# Mutating a nanobody against a Mesotoga PfkB family kinase

The target is a PfkB family carbohydrate kinase from Mesotoga, possibly just one domain of it. The site combines a strand and its adjoining loops with nearby helices.

Target sequence: MLRYVSIITPNEMEMAELAGYNLGNEDATAKLHKMGCEDVLLRRGNKGVFFSGRSKSLVVLAFKVRVIDSTAAGDVFSGAFACSLDRKLDLHDSLRYACAAAALSVTRRGAQKSVPRNEEIESLLGE

Starting nanobody: QVQLQESGGGLVQPGGSLRLSCAASGTDVSSYQMGWYRQAPGKERELVASIDKYRYKQYAESVEGRFTISRDNVKNTLYLQMNSLKPEDTAMYYCRDFDSLSWGQGTQVTVSS

A model of the two together, with the target as the first chain:
């Protein structure tokens, strides 16, 4: 599970361990907020991501791609998301960017993570 | 203050159709992301459909191909067209504004013979 100072980024299994079983995304993230987490970014694999913050939330779809190797997808997502925030993209665009980067990474062979080049990511986003 | 008012629920036979509406005030249905959730008795609230500011739509697997989310920016209203309804679709349906974390009060959909 990746953690930033102000944001927690669980996957679905980690969310169940933190918030409990058989909860929908809204209820599970609400529990984490009550426990003191400010921002929650739930990673849902091929379904994309669900972000829940203090005043707004957001669902971003995964890009449909042919998966070859998903080993590094989480690390690629996190790196691309951090990069997009440094570039001052808004939350929605940052999450789409990170989803696109992760989608590209799973179309490639390799056990080790690598963030795709910006040009490749922008091409998938459709410019 | 954001206010969301759902309507269009009711009792319908299996195979029937309903169109849900969510009239919004204090928020713009097209400027961010909007969605429909449902809650069946004894279950947690689940996302049924969403539409974002780029007009991309997402559906729960259980309703894909049967339900269509849309919006009317002039009336500031979000819609859910529900076709081929099944007893499993019986639930309270809620409108959700992701920009303000606001919920509507819900409209009941009951699919029963």
């Amino acid at each position: 599970m990746l953690r930033y100072v102000s944001i927690i980024t669980p996957n679905e299994m980690e969310m169940a361990e933190l918030a409990g079983y058989n909860l929908g995304n809204e209820d599970a993230t609400a529990k984490l907020h009550k426990m003191g987490c400010e921002d929650v970014l739930l990673r849902r694999g091929n379904k994309g991501v669900f972000f829940s913050g203090r005043s707004k939330s957001l669902v971003v779809l995964a890009f449909k791609v042919r998966v070859i190797d998903s080993t590094a997808a989480g690390d690629v997502f996190s790196g691309a998301f951090a990069c997009s925030l440094d570039r001052k993209l808004d939350l929605h665009d940052s999450l789409r960017y990170a989803c696109a980067a992760a989608a590209l990474s799973v179309t490639r062979r390799g056990a080790q993570k690598s963030v795709p080049r910006n040009e490749e990511i922008e091409s998938l986003l459709g410019e | 203050q954001v206010q969301l008012q759902e309507s269009g629920g009711g009792l319908v036979q299996p195979g029937g159709s309903l169109r849900l509406s969510c009239a919004a005030s204090g928020t713009d249905v097209s400027s961010y992301q909007m969605g429909w959730y449902r809650q069946a008795p004894g279950k947690e609230r689940e996302l049924v459909a969403s539409i974002d500011k780029y007009r991309y739509k997402q559906y729960a697997e259980s309703v894909e191909g049967r339900f269509t989310i849309s919006r009317d920016n002039v009336k500031n209203t979000l819609y859910l067209q529900m076709n081929s309804l099944k007893p499993e679709d019986t639930a309270m349906y809620y409108c959700r504004d992701f920009d303000s974390l606001s919920w509507g009060q819900g409209t009941q959909v009951t699919v029963s013979s």

Numbering runs sequentially along each chain rather than by an antibody scheme. All structures and binding effects here come from computer prediction, not from lab experiments. Each step is made on, and compared with, the best design so far, called the incumbent.

## Step 1: Y32D

The binder's Y32, in CDR1, hydrogen-bonds to the backbone of target S57 and rests against L58. Aspartate here is expected to hurt. The complex cannot be modelled confidently, perhaps because a short, charged side chain cannot replace the ring's reach and nonpolar surface.

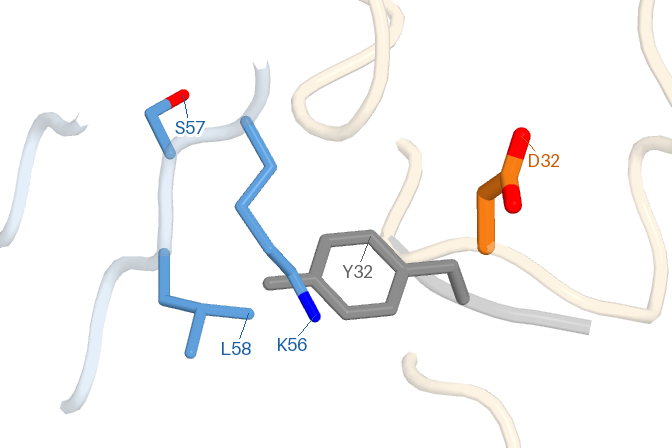
Y32D beside target K56, S57 and L58, with the old side chain gray, the new one orange and target residues blue. In every panel, a dashed line is a polar contact in that particular model; the text follows the consensus of the predictions, so the two can differ.

## Step 2: Y56K and S100T

Binder Y56 (CDR2) only grazes target R96, and binder S100 (CDR3) only grazes target S55. With lysine and threonine in their places, predicted binding is improved, and both mutations are kept. The new residues are just as peripheral and some packing elsewhere is lost, so the contacts explain neither the gain nor which mutation supplies it.

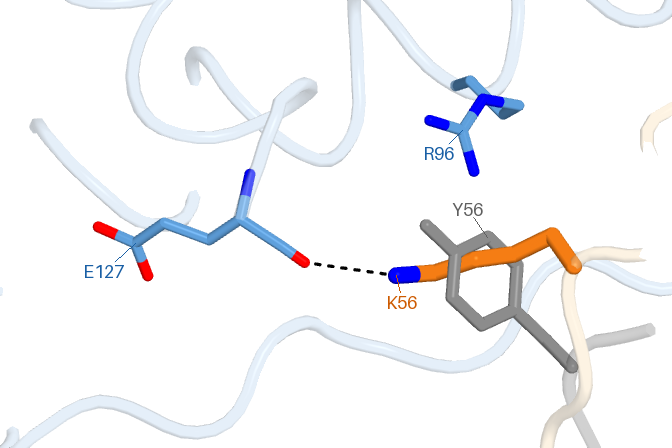
Y56K near target R96 and E127.

## Step 3: S50T

Binder S50, in CDR2, has no stable contact with the target. Changing it to threonine is predicted to be beneficial, giving a new incumbent. T50 makes no steady contact either, but binder Y32, K53 and Y54 gain packing on target L58, H92 and D93 respectively, while binder E44 loses it on target G24. The extra methyl may act indirectly by steadying the binding face.

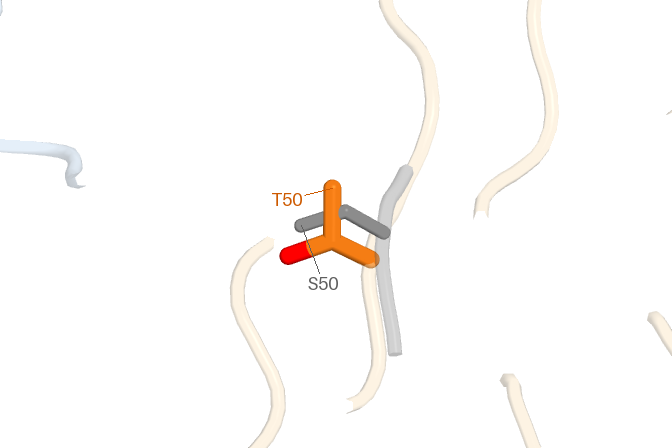
S50T, with no target residue close enough to draw.

## Step 4: D99N

Binder D99, in CDR3, forms a salt bridge with target K56. With the uncharged asparagine, predicted affinity falls sharply. N99 merely brushes target S55, the nanobody shifts, and its Y32 loses hold of target S57 and L58. In this design, the bridge may help hold the pose.

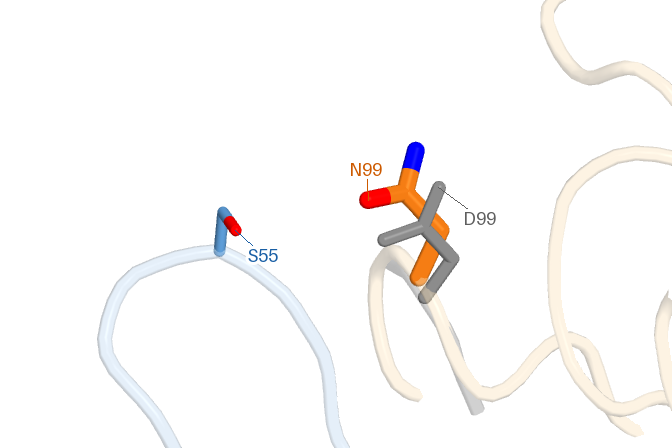
D99N near target S55, with the old binder laid onto the new pose.

## Step 5: Y32M

Binder Y32 now lies against target K56 and L58 and still bonds to the S57 backbone. Methionine is predicted to diminish binding greatly, and no reliable pose emerges. Hydrophobicity alone seems insufficient, since methionine lacks both the flat ring and the hydroxyl.

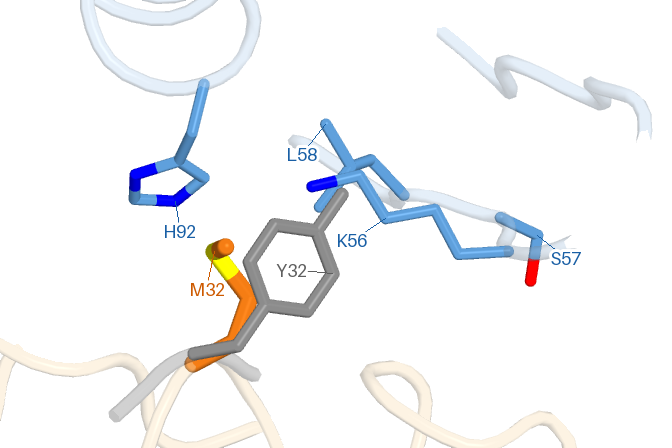
Y32M with target K56, S57, L58 and H92.

## Step 6: R96K

The binder's R96, in CDR3, pairs with target E26 in a salt bridge. Lysine is predicted to boost binding and joins the incumbent. It keeps the bridge and adds a hydrogen bond to target S57. Binder F98 also gains packing on target L58, and binder K56 bonds to the backbone of target G126. The smaller charged tip probably fits better between E26 and the strand.

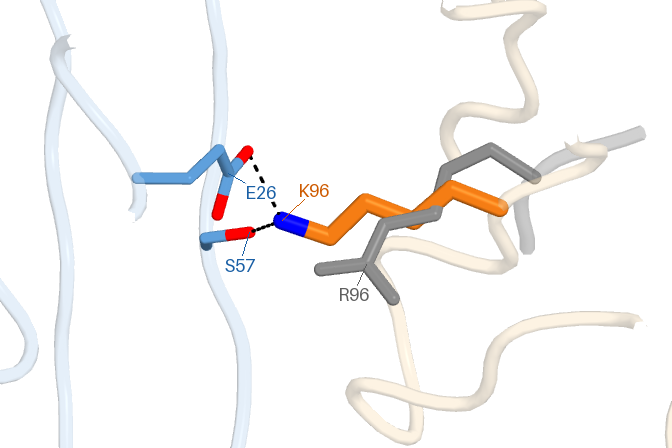
Binder R96K with target E26 and S57.

## Step 7: Y32R and Y54A

Binder Y32 holds target K56, S57 and L58, while binder Y54 (CDR2) lies on target H92 and D93 and hydrogen-bonds to the latter. Replacing both tyrosines is expected to hurt badly. Neither new residue keeps a steady contact, and binder D52 and K53 lose interactions with target H92. Both the strand and helix contacts suffer, though the blame cannot be divided.

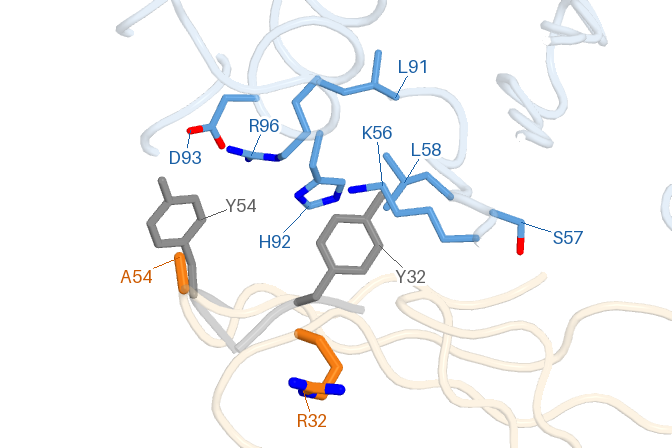
Y32R and Y54A with target K56, S57, L58, H92 and D93.

## Step 8: Y32T and D52E

Here the same tyrosine on the target strand changes along with binder D52 (CDR2), which touches and hydrogen-bonds to target H92. Predicted binding is severely reduced, with no trustworthy pose. Losing Y32 could be enough, given steps 1 and 5, so this says little about glutamate at 52.

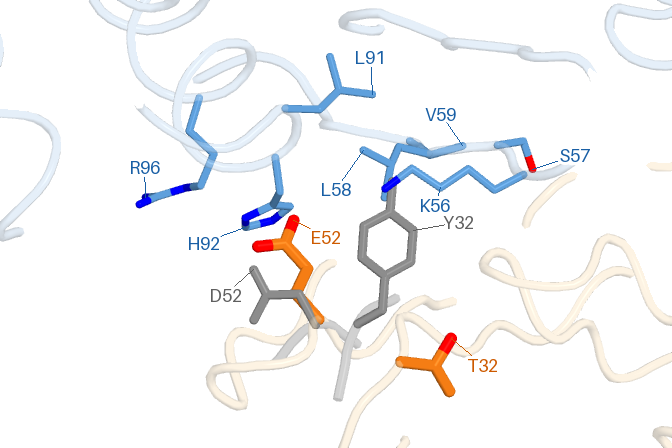
Y32T and D52E with target S57, L58 and H92.

## Step 9: D52N

This time the binder's D52, partner of target H92, changes alone. Asparagine is predicted to be strongly deleterious. The hydrogen bond survives, but packing on H92 goes, binder K53 loses its salt bridge to target D90, and binder K56 comes near the like-charged target R96. The aspartate's charge plausibly helps organize this lysine-rich loop.

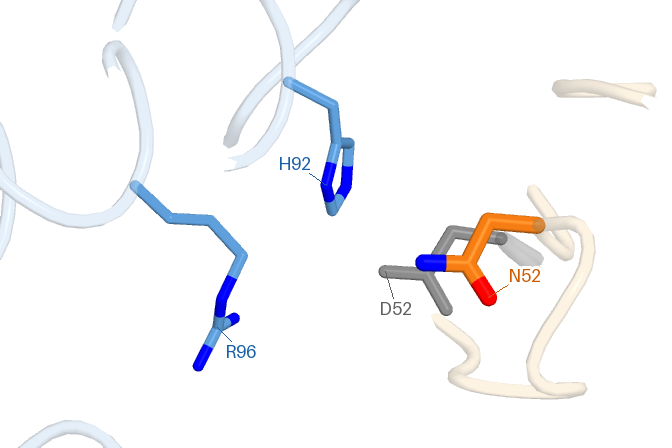
D52N with target H92 and R96.

## Step 10: Q58M and L101R

Binder Q58 (CDR2) hydrogen-bonds to the backbone of target V59 and L61 and contacts V60 and L61. Binder L101 (CDR3) covers target S55, K56 and S57. With both mutated, predicted affinity falls steeply. M58 keeps the packing but loses the hydrogen bonds, while R101 keeps its packing and adds bonds to the backbone of target G53 and R54. Losing the glutamine amide may be the cost, but arginine beside a basic target loop could also contribute.

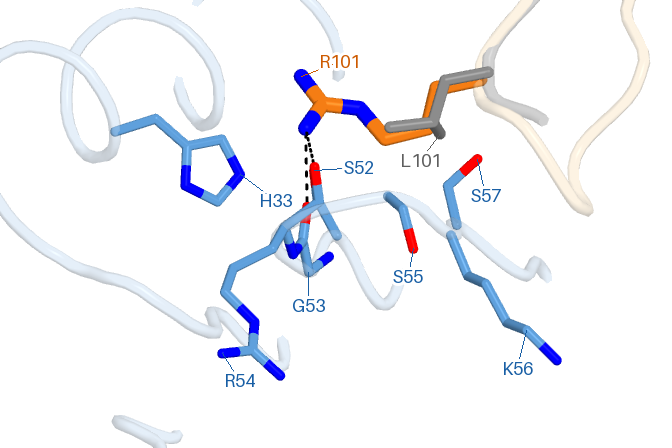
L101R against the target stretch from G53 to S57.

## Step 11: D99N and L101E

Binder D99 supplies the salt bridge to target K56, and binder L101 sits over target S55 to S57. The double mutation is predicted to be roughly neutral, so the incumbent stays. N99 hydrogen-bonds to target K56, while E101 leans on that lysine and bonds to S57. These polar contacts may make up for what is lost.

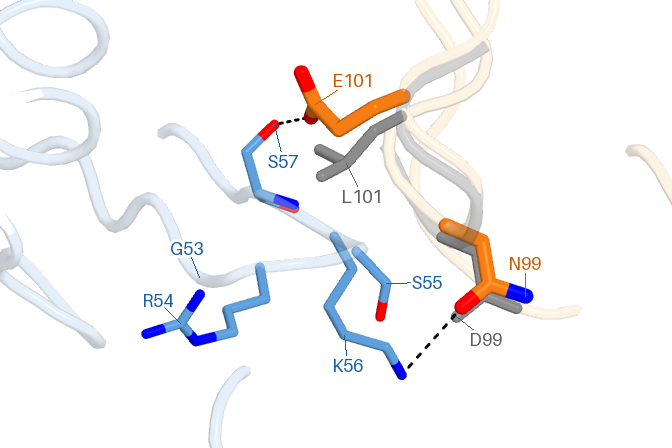
D99N and L101E with target S55, K56 and S57.

## Step 12: Q58E and D99Y

Binder Q58 bonds to the backbone of target V59 and L61, and binder D99 pairs with target K56. Together these mutations are expected to hurt considerably. E58 retains only the L61 contacts, and Y99 rests on the lysine without a salt bridge. Glutamate cannot donate a hydrogen bond as glutamine does, which may explain part of the loss.

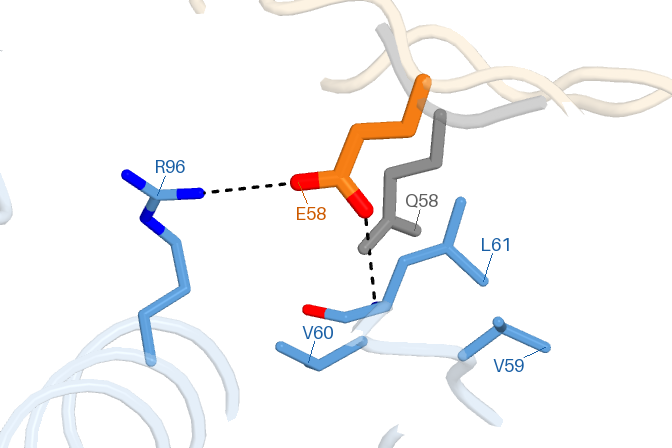
Q58E with target V59, V60 and L61.

## Step 13: D99Y and L101V

The same two CDR3 residues change again: the salt-bridge partner of target K56 and the leucine covering target S55 to S57. Predicted binding is reduced. Y99 hardly reaches the target, and the shorter V101 contacts only target K56, so CDR3 probably grips this loop less well.

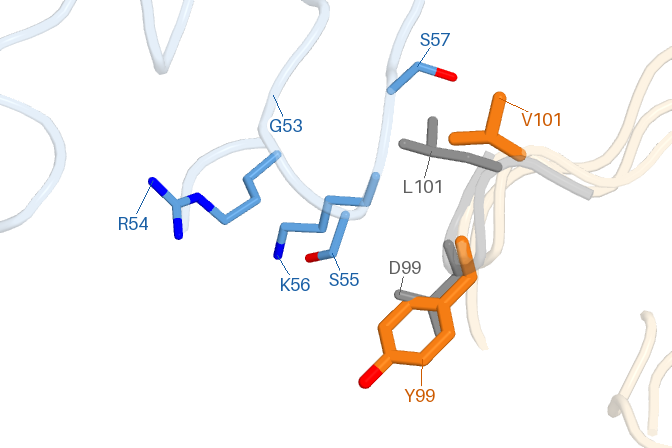
D99Y and L101V with target S55, K56 and S57.

## Step 14: D99N

The mutation from step 4 again removes the charge facing target K56, now in a binder carrying R96K. Predicted binding is essentially unchanged, and the incumbent stands. N99 hydrogen-bonds to the target lysine with no other contacts lost. R96K may secure CDR3 well enough to make the bridge dispensable. This also suggests that L101E adds little in step 11.

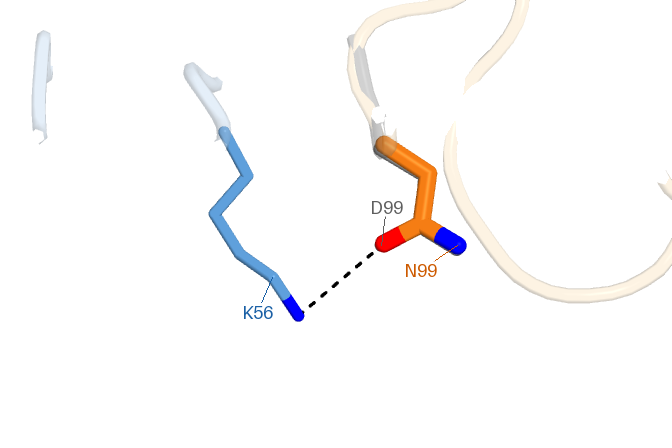
D99N with target K56.

## Step 15: D99Y

Now tyrosine alone replaces the binder aspartate that bridges to target K56. Predicted affinity falls. The ring lies against the lysine without a polar bond, and binder L47 and Y54 lose packing on target L61 and D93. A small polar partner seems to suit this lysine better. By comparison, Q58E likely deepens the loss in step 12, while L101V changes little in step 13.

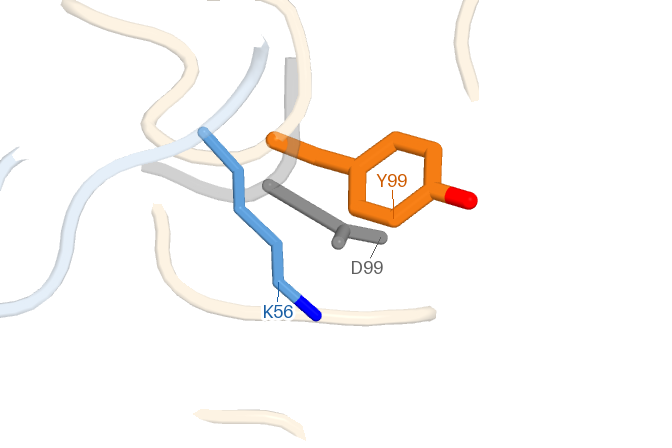
D99Y with target K56.

## Step 16: Q33V

Binder Q33, in CDR1, touches target L58 and hydrogen-bonds to the V59 backbone. Valine is predicted to diminish binding drastically, leaving no confident model of the complex. Its short, nonpolar side chain cannot hydrogen-bond to the strand, which is the likely problem.

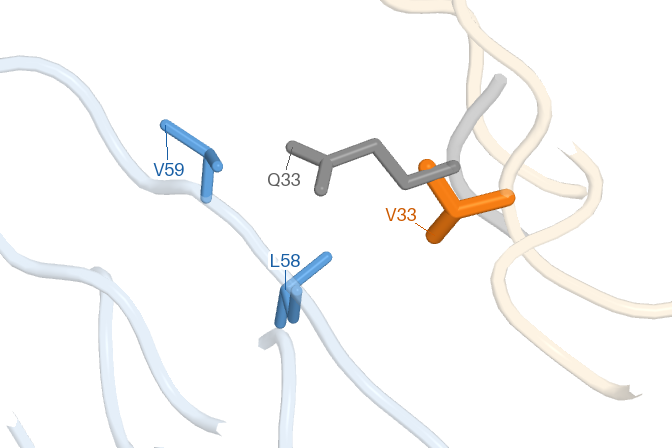
Q33V with target L58 and V59.

## What this target wants

The best design is the incumbent from step 6, carrying S50T, Y56K, R96K and S100T. Its interface is modelled confidently, and its predicted binding is greatly improved over the start.

Final nanobody: QVQLQESGGGLVQPGGSLRLSCAASGTDVSSYQMGWYRQAPGKERELVATIDKYRKKQYAESVEGRFTISRDNVKNTLYLQMNSLKPEDTAMYYCKDFDTLSWGQGTQVTVSS

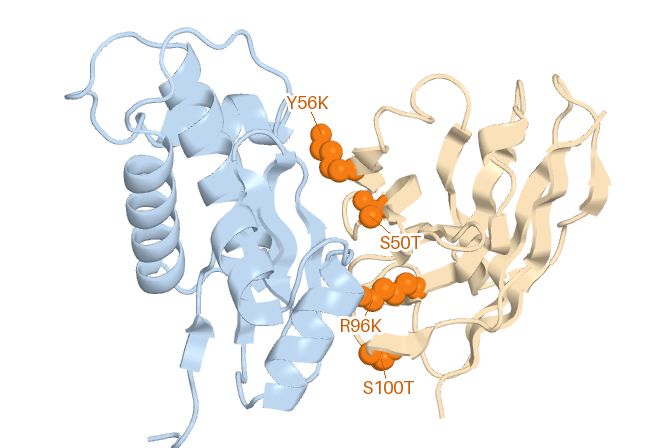
The whole final complex, target pale blue and binder pale orange, with mutated side chains as orange spheres.

The predictions favor a binder that hydrogen-bonds to the target's backbone from S57 to L61 while covering the nonpolar side chains there. That points to tyrosine at binder position 32 and glutamine at 33 and probably 58. Binder F98 also lines this strand, though it is never varied.

Target E26 is best met by lysine at binder position 96. Around target D90, H92 and D93, the models favor keeping binder D52, with K53 and Y54 contributing contacts whose individual worth is untested. Target K56 suits aspartate at binder position 99, or asparagine once R96K is present. Position 101 appears more tolerant, and T50 and the K56/T100 pair in the binder are favored for less obvious reasons.

The changes predicted to be worth avoiding are replacing binder Y32, trading the strand-binding glutamines for side chains that cannot donate hydrogen bonds, neutralizing D52, and putting a bulky ring at 99.